# Side-chain swaps in a minibinder for a DUF4037 protein

The binder covered a largely helical surface on a DUF4037 domain-containing protein from Cytobacillus, a hydrophobic patch bordered by polar and charged residues. All structures and effects described here were computed, and none was confirmed by experiment.

Target sequence: MEKQVLLASLQSGIPLVGKDLFKGLRRQMDGYPTELTIYLIKEYKEVTNSWHSRYGLLERNDWYLLQQVLFSVEKNILILLFALNKEFIQHPGFKWLRKSVNALKVKPSNFLERLEKVHIGQLTMRDLQELEKLLVETYRLIERAYPEIDLNEVKQKSKLTRPKNNKQS

Starting binder, an 84-residue miniprotein: HTPEEREAAGLRRVRLIAAILLYQFIQLSHADDDEAEEIVRKIRKALRELQEIAEKSNSPAVRARARTVRSLAQQLLDAYERSQ

Backbone model:
Amino acid sequence: MEKQVLLASLQSGIPLVGKDLFKGLRRQMDGYPTELTIYLIKEYKEVTNSWHSRYGLLERNDWYLLQQVLFSVEKNILILLFALNKEFIQHPGFKWLRKSVNALKVKPSNFLERLEKVHIGQLTMRDLQELEKLLVETYRLIERAYPEIDLNEVKQKSKLTRPKNNKQS
Amino acid sequence: HTPEEREAAGLRRVRLIAAILLYQFIQLSHADDDEAEEIVRKIRKALRELQEIAEKSNSPAVRARARTVRSLAQQLLDAYERSQ
């Protein structure tokens, strides 16, 4: 276990200066500004290019890389959903994920159950299709809330695959 | 745009940077070494932008707010680095 600069860790440590500094910084932002939501959407709307290789990775049984790709895409989805709900992710590693996600008001229907199913048992083509659906639904929720953000290109890219080329990368 | 509109835009920008910094410090708390390096780069970029605002803005209010946010964030980053 390496060092953590968790705000809770600073709050529980000997120097309380971190707590006062954090509170001071929080006062400067005056709540969760909509511009932060927009910034995070723009920063995290694009998933890893390795997502396009997902079916090739599955077919070759490149399980370790495929799992990394899935977790990367899932992290993007979570970051987008928390930003959409104007909630900070208190644990970037997503400790207490069920509690945190259940608190989100705007999310895909049955989101957590559907996400968990991707990782139960042997990974299948249907699981990859389900994660694709969750990603597209997340983009649609963002478009509903922020029509000014053009997500058409990323939505089309999220559905693309390159089985032959991606199998060899 | 009027001086008042430019001042309001500057204050909104500094407020956004403060929110981005808070987000990054929360993320830093559970980051692995590679993630932490990237997050610290983003924090330092935000600190540089605040310094430029503090030096170049035509509004004393914007400059003062930028200095305040920069000071708070720099002290948090220093605390993080001491804990390493």

The binder's first helix lay across target F22, L25, M29, L36, L40 and F88. Its second formed salt bridges with target E43 and K75, and its third ran from target G18 to Q28. Each round altered the current lead, initially this starting design, and was compared with it. Swap positions refer to the binder.

## Round 1

Swapping R to K at position 12 and A to K at position 19 sharply reduced predicted binding, and both swaps were dropped. In the first helix, binder R12 had made no stable contact, whereas A19 had nestled against target M29, P33 and L36. A long, charged lysine may not fit there, but the variant gave no reliable pose to check.

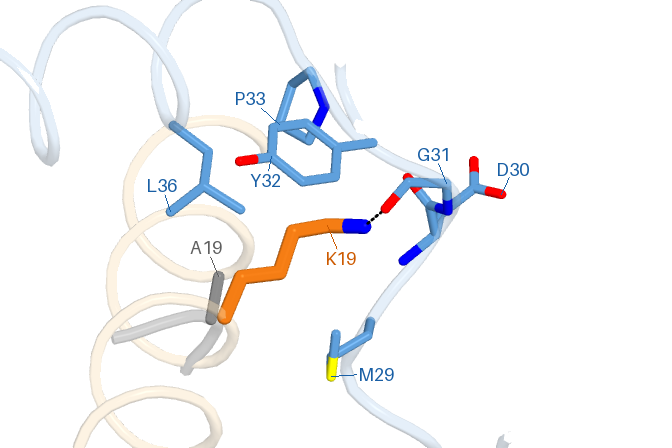
A to K at position 19 near target M29, P33 and L36, with the old side chain gray, the new one orange and target residues blue. Only one of the repeated predictions is pictured each time, with dashes for its possible hydrogen bonds; the text follows the consensus of the predictions, so the two can differ.

## Round 2

With F to P at position 25 and R to F at position 65, the design ranked far worse and was discarded. Binder F25 had rested on target L25, and binder R65, in the third helix, had hydrogen-bonded to target Q28. No dependable pose emerged. Proline may have distorted the first helix, and phenylalanine could not supply the hydrogen bond.

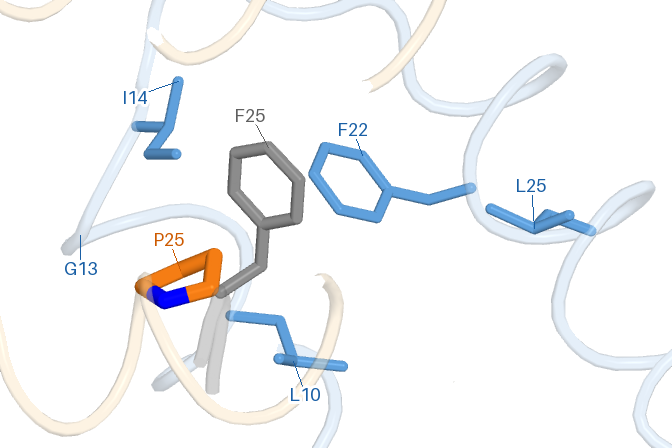
F to P at position 25, with target F22 and L25.

## Round 3

Three first-helix swaps, L to N at position 16, Y to M at position 23 and H to L at position 30, reduced predicted binding and were not kept. Binder N16 hydrogen-bonded to target E35 but lacked the leucine's contact with L36. Binder M23 retained target L40 and traded F88 for L36, while position 30 stayed on target P92. Binder R15 also lost its hydrogen bonds to the target backbone at M29 and D30, leaving several possible causes.

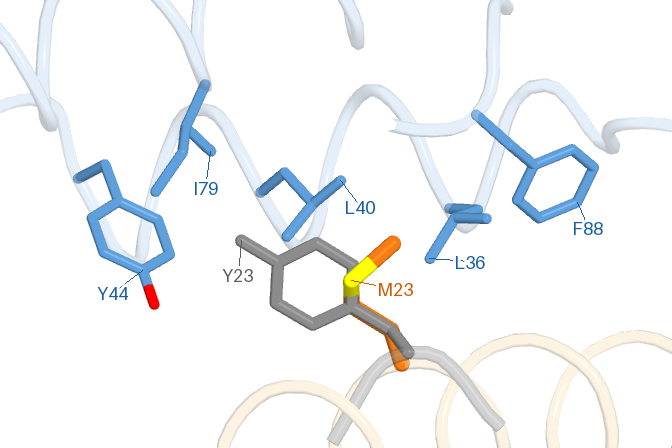
Y to M at position 23, with target L36, L40 and F88.

## Round 4

The swap of Q to E at position 27 ranked worse, so the lead stood. This first-helix glutamine had only grazed target I89 and P92, and the glutamate formed a salt bridge with target K75. However, binder I26 lost target F88, and binder R15 lost target P33 and its bond to D30. These losses may have outweighed the new charge pair.

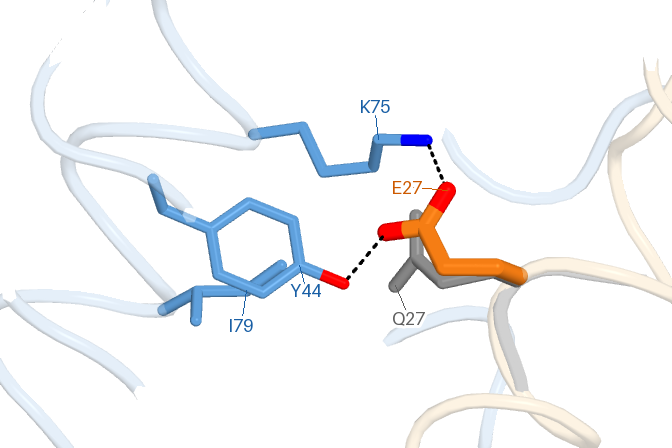
Q to E at position 27 near target Y44 and K75, with the old binder overlaid on the new pose.

## Round 5

Combining L to W at position 16, E to R at position 35 and R to E at position 65 was expected to give a much weaker binder, and none was retained. The complex could not be modelled with confidence. Tryptophan may have crowded target E35 and L36, where leucine had packed. In the second helix, arginine replaced the acidic partner of target K75, inviting repulsion, and the arginine that had bonded to target Q28 was gone.

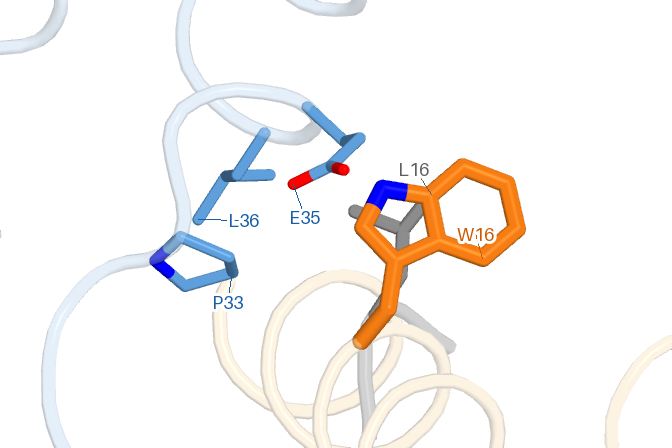
L to W at position 16, with target P33, E35 and L36.

## Round 6

Swapping I to L at position 26 and A to F at position 46 improved predicted binding, and this variant became the current lead. The first-helix leucine kept the isoleucine's contacts with target F22 and F88 and also reached L6. In the second helix, phenylalanine packed against target Y39, where alanine had made no lasting contact. Both plausibly buried more hydrophobic surface, though their contributions were not separated.

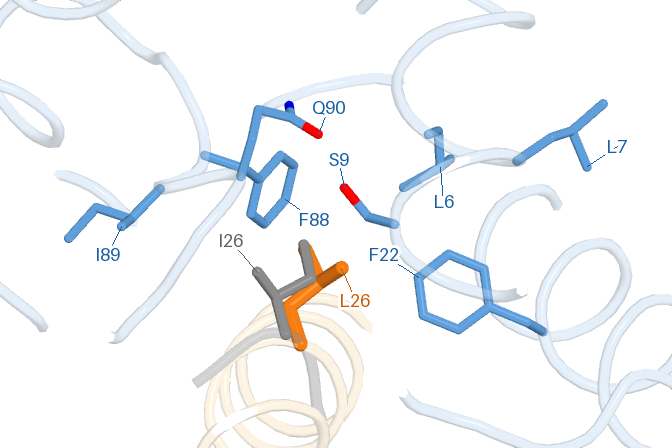
I to L at position 26, with target L6, F22 and F88.

## Round 7

The design with H to G at position 30 ranked better and took over as the lead. The first-helix histidine had hydrogen-bonded to target S12 and touched H91 and P92, while glycine merely brushed P92. Lost contacts do not explain a gain, although removing the ring may have eased crowding against these target loops.

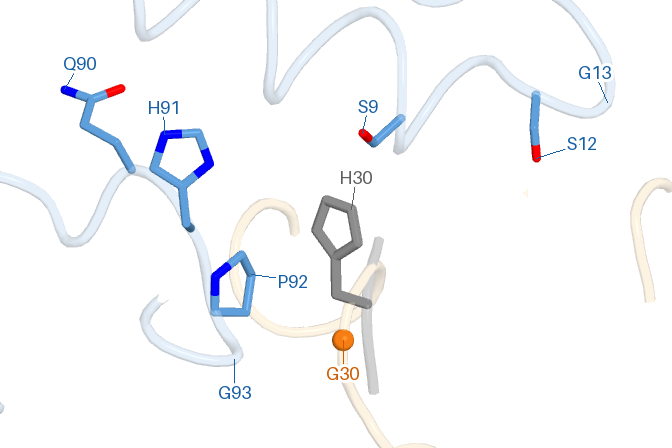
H to G at position 30, with target S12, H91 and P92.

## Round 8

Predicted binding fell with K to T at position 56, R to K at position 65 and L to A at position 76, and the lead was retained. Position 56, in the second helix, had no persistent target contact either way. Binder K65 kept the hydrogen bond to target Q28 and added one to its backbone. In the third helix, binder A76 still touched target L21 but no longer reached F22, a possible cost of the shorter side chain.

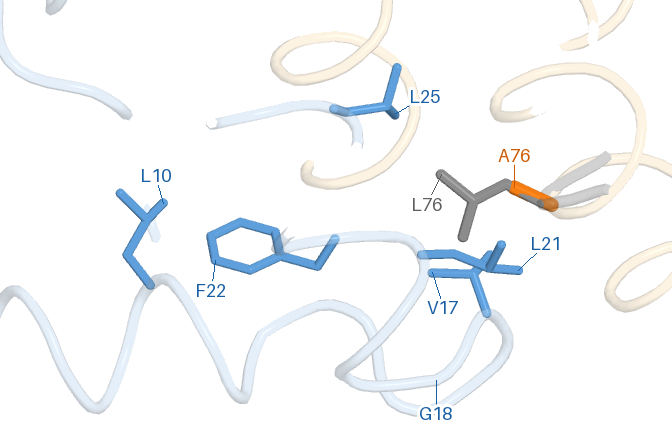
L to A at position 76, with target L21 and F22.

## Round 9

Swapping Y to H at position 23, A to P at position 61 and R to K at position 65 left predicted binding essentially unchanged, and the lead stayed. The smaller ring at position 23 kept target L40 but lost F88, while binder K65 again bonded to the side chain and backbone of target Q28. Position 61, in the third helix, remained off the interface. Small gains and losses may have cancelled.

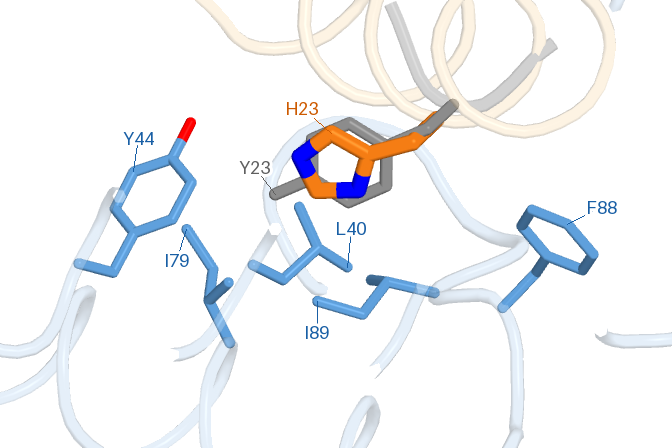
Y to H at position 23, with target L40 and F88.

## Round 10

The first-helix swaps R to L at position 15, A to S at position 18 and F to N at position 25 ranked far worse and were dropped. Leucine could not make the arginine's hydrogen bonds to the target backbone at M29 and D30. Binder S18 only skimmed target Q28, and N25 scarcely met target F22, both places where their predecessors had packed. The pose shifted and binder F46 left target Y39, suggesting that the helix was no longer well seated.

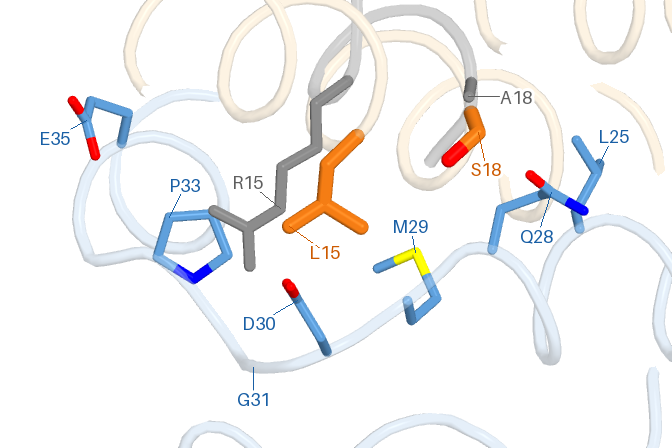
R to L at position 15 and A to S at position 18, with target Q28, M29 and D30.

## Round 11

A single swap, L to E at position 26, greatly reduced predicted binding and was rejected. Leucine had packed on target F88. Glutamate lay against target F22 and F88 and formed a salt bridge with target R26, which probably could not repay the cost of stripping water from a charge between aromatic rings.

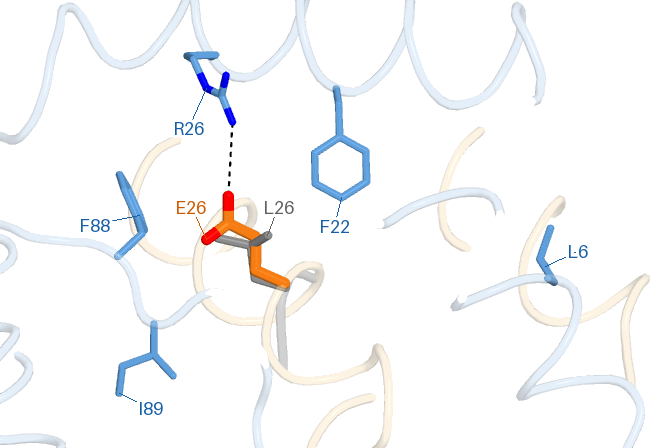
L to E at position 26, with target F22, R26 and F88.

## Round 12

With Y to H at position 23, Q to H at position 24 and Q to E at position 27, the design was expected to be a stronger binder and became the current lead. Binder H23 kept target L40 and F88 and added I79. Its first-helix neighbor H24 packed on and hydrogen-bonded to target Y39, where glutamine had made no regular contact. Binder E27 did the same with target Y44, rather than pairing with K75 as in round 4. Histidine 24 was the only swap not tried before, but the benefit may have depended on the combination.

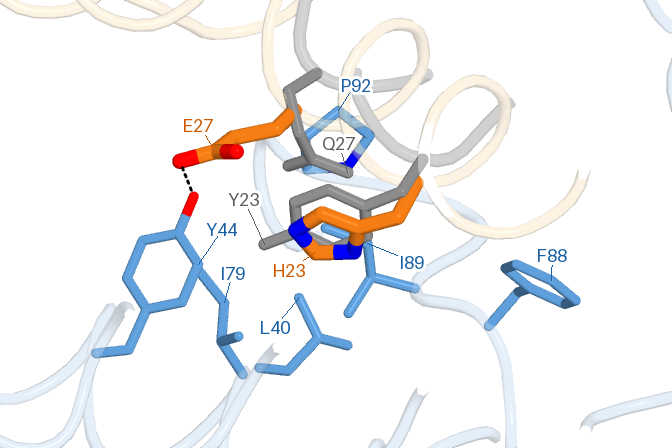
Y to H at position 23 and Q to E at position 27, with target L40, Y44, I79 and F88.

## Round 13

The pairing of R to K at position 65 with L to A at position 76 ranked about the same, and was not adopted. Lysine hydrogen-bonded to target Q28, which arginine had only grazed in this lead. Alanine kept target L21 but lost G18 and F22. Both swaps had featured in round 8, so the decline there may have involved position 56 or the different lead.

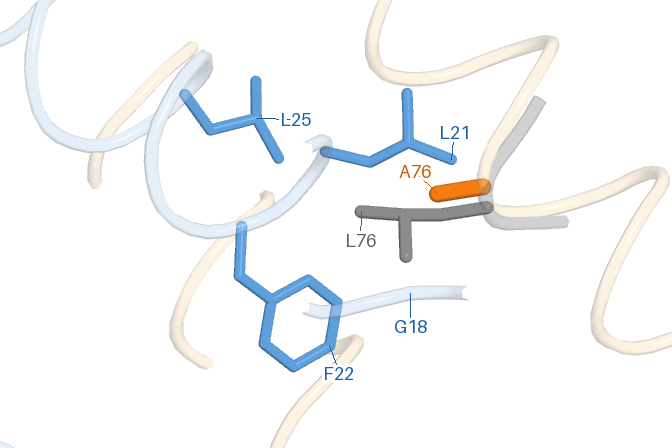
L to A at position 76, with target G18, L21 and F22.

## Round 14

Predicted binding dropped steeply after A to R at position 19, L to V at position 21 and S to V at position 29, so the lead held. Of these first-helix residues, the valines changed little, still brushing target L25 and packing on P92, respectively. Arginine gained a salt bridge with target D30 and backbone hydrogen bonds to D30 and G31. Yet binder A18, I20 and L22 lost target Q28, L36 and F88, respectively, suggesting that its bulk disturbed the helix's fit.

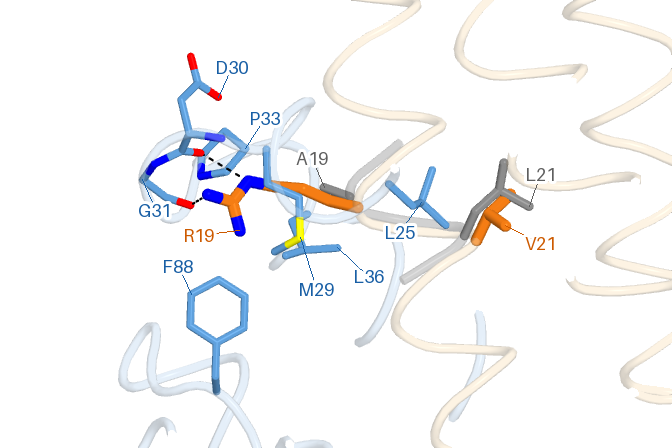
A to R at position 19 and L to V at position 21, with target L25, M29, D30 and P33.

## Round 15

Swapping A to E at position 18, A to S at position 19 and E to D at position 27 gave a design that ranked far worse and was set aside. Binder E18 traded target Q28 for the hydrophobic L25 and M29, an unfavorable setting for a charge. Binder S19 kept target M29 and P33 and added L36, while the shorter D27 left target Y44 for a salt bridge with K75. The pose moved, and binder L22 and L26 both lost target F88, which may account for the decline.

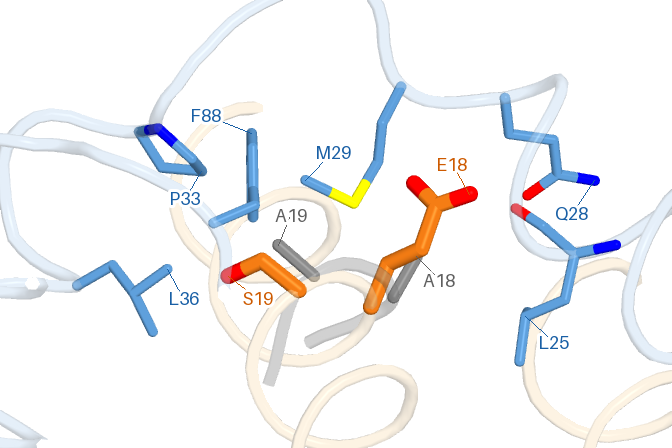
A to S at position 19 and A to E at position 18, with target L25, Q28, M29 and P33.

## Final design

The round 12 design was the best overall. It carried the swaps from rounds 6, 7 and 12, ranked far better than the start and had a confidently predicted interface.

Final sequence: HTPEEREAAGLRRVRLIAAILLHHFLELSGADDDEAEEIVRKIRKFLRELQEIAEKSNSPAVRARARTVRSLAQQLLDAYERSQ

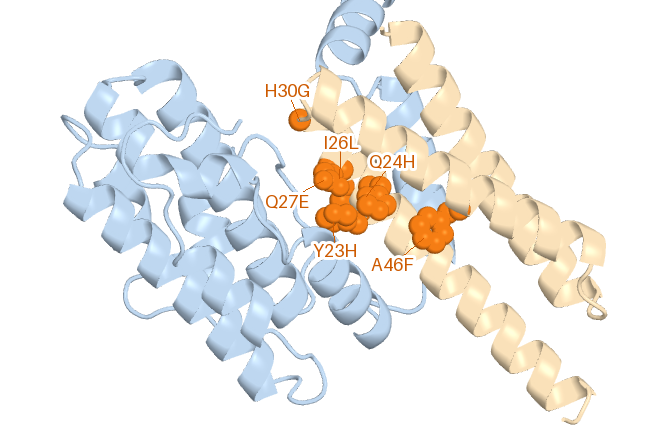
The final complex, with the target pale blue, the binder pale orange and side chains that differ from the start as orange spheres.

## What the predictions favor

The predictions favor a hydrophobic center on the first helix, with binder L22 and L26 against target F22 and F88, F25 on target F22, and L16 and I20 on target L36. Alanine appears to suit binder positions 18 and 19, since every variant replacing either ranked far worse, though always alongside other swaps. Glycine was preferred to histidine at position 30.

Around this center, the favored design placed binder H23 on target L40, I79 and F88, binder H24 and F46 on target Y39, and binder E27 on target Y44. Binder E35 and K42 supplied complementary charges for target K75 and E43. On the third helix, positions 65 and 76 tolerated lysine and alanine together in the final background.

The predictions argue against a charge at position 26 and, less directly, against long side chains at 19, proline or asparagine at 25, and charge reversal at 35. New salt bridges did not compensate when a charge entered the hydrophobic patch or the surrounding packing was lost.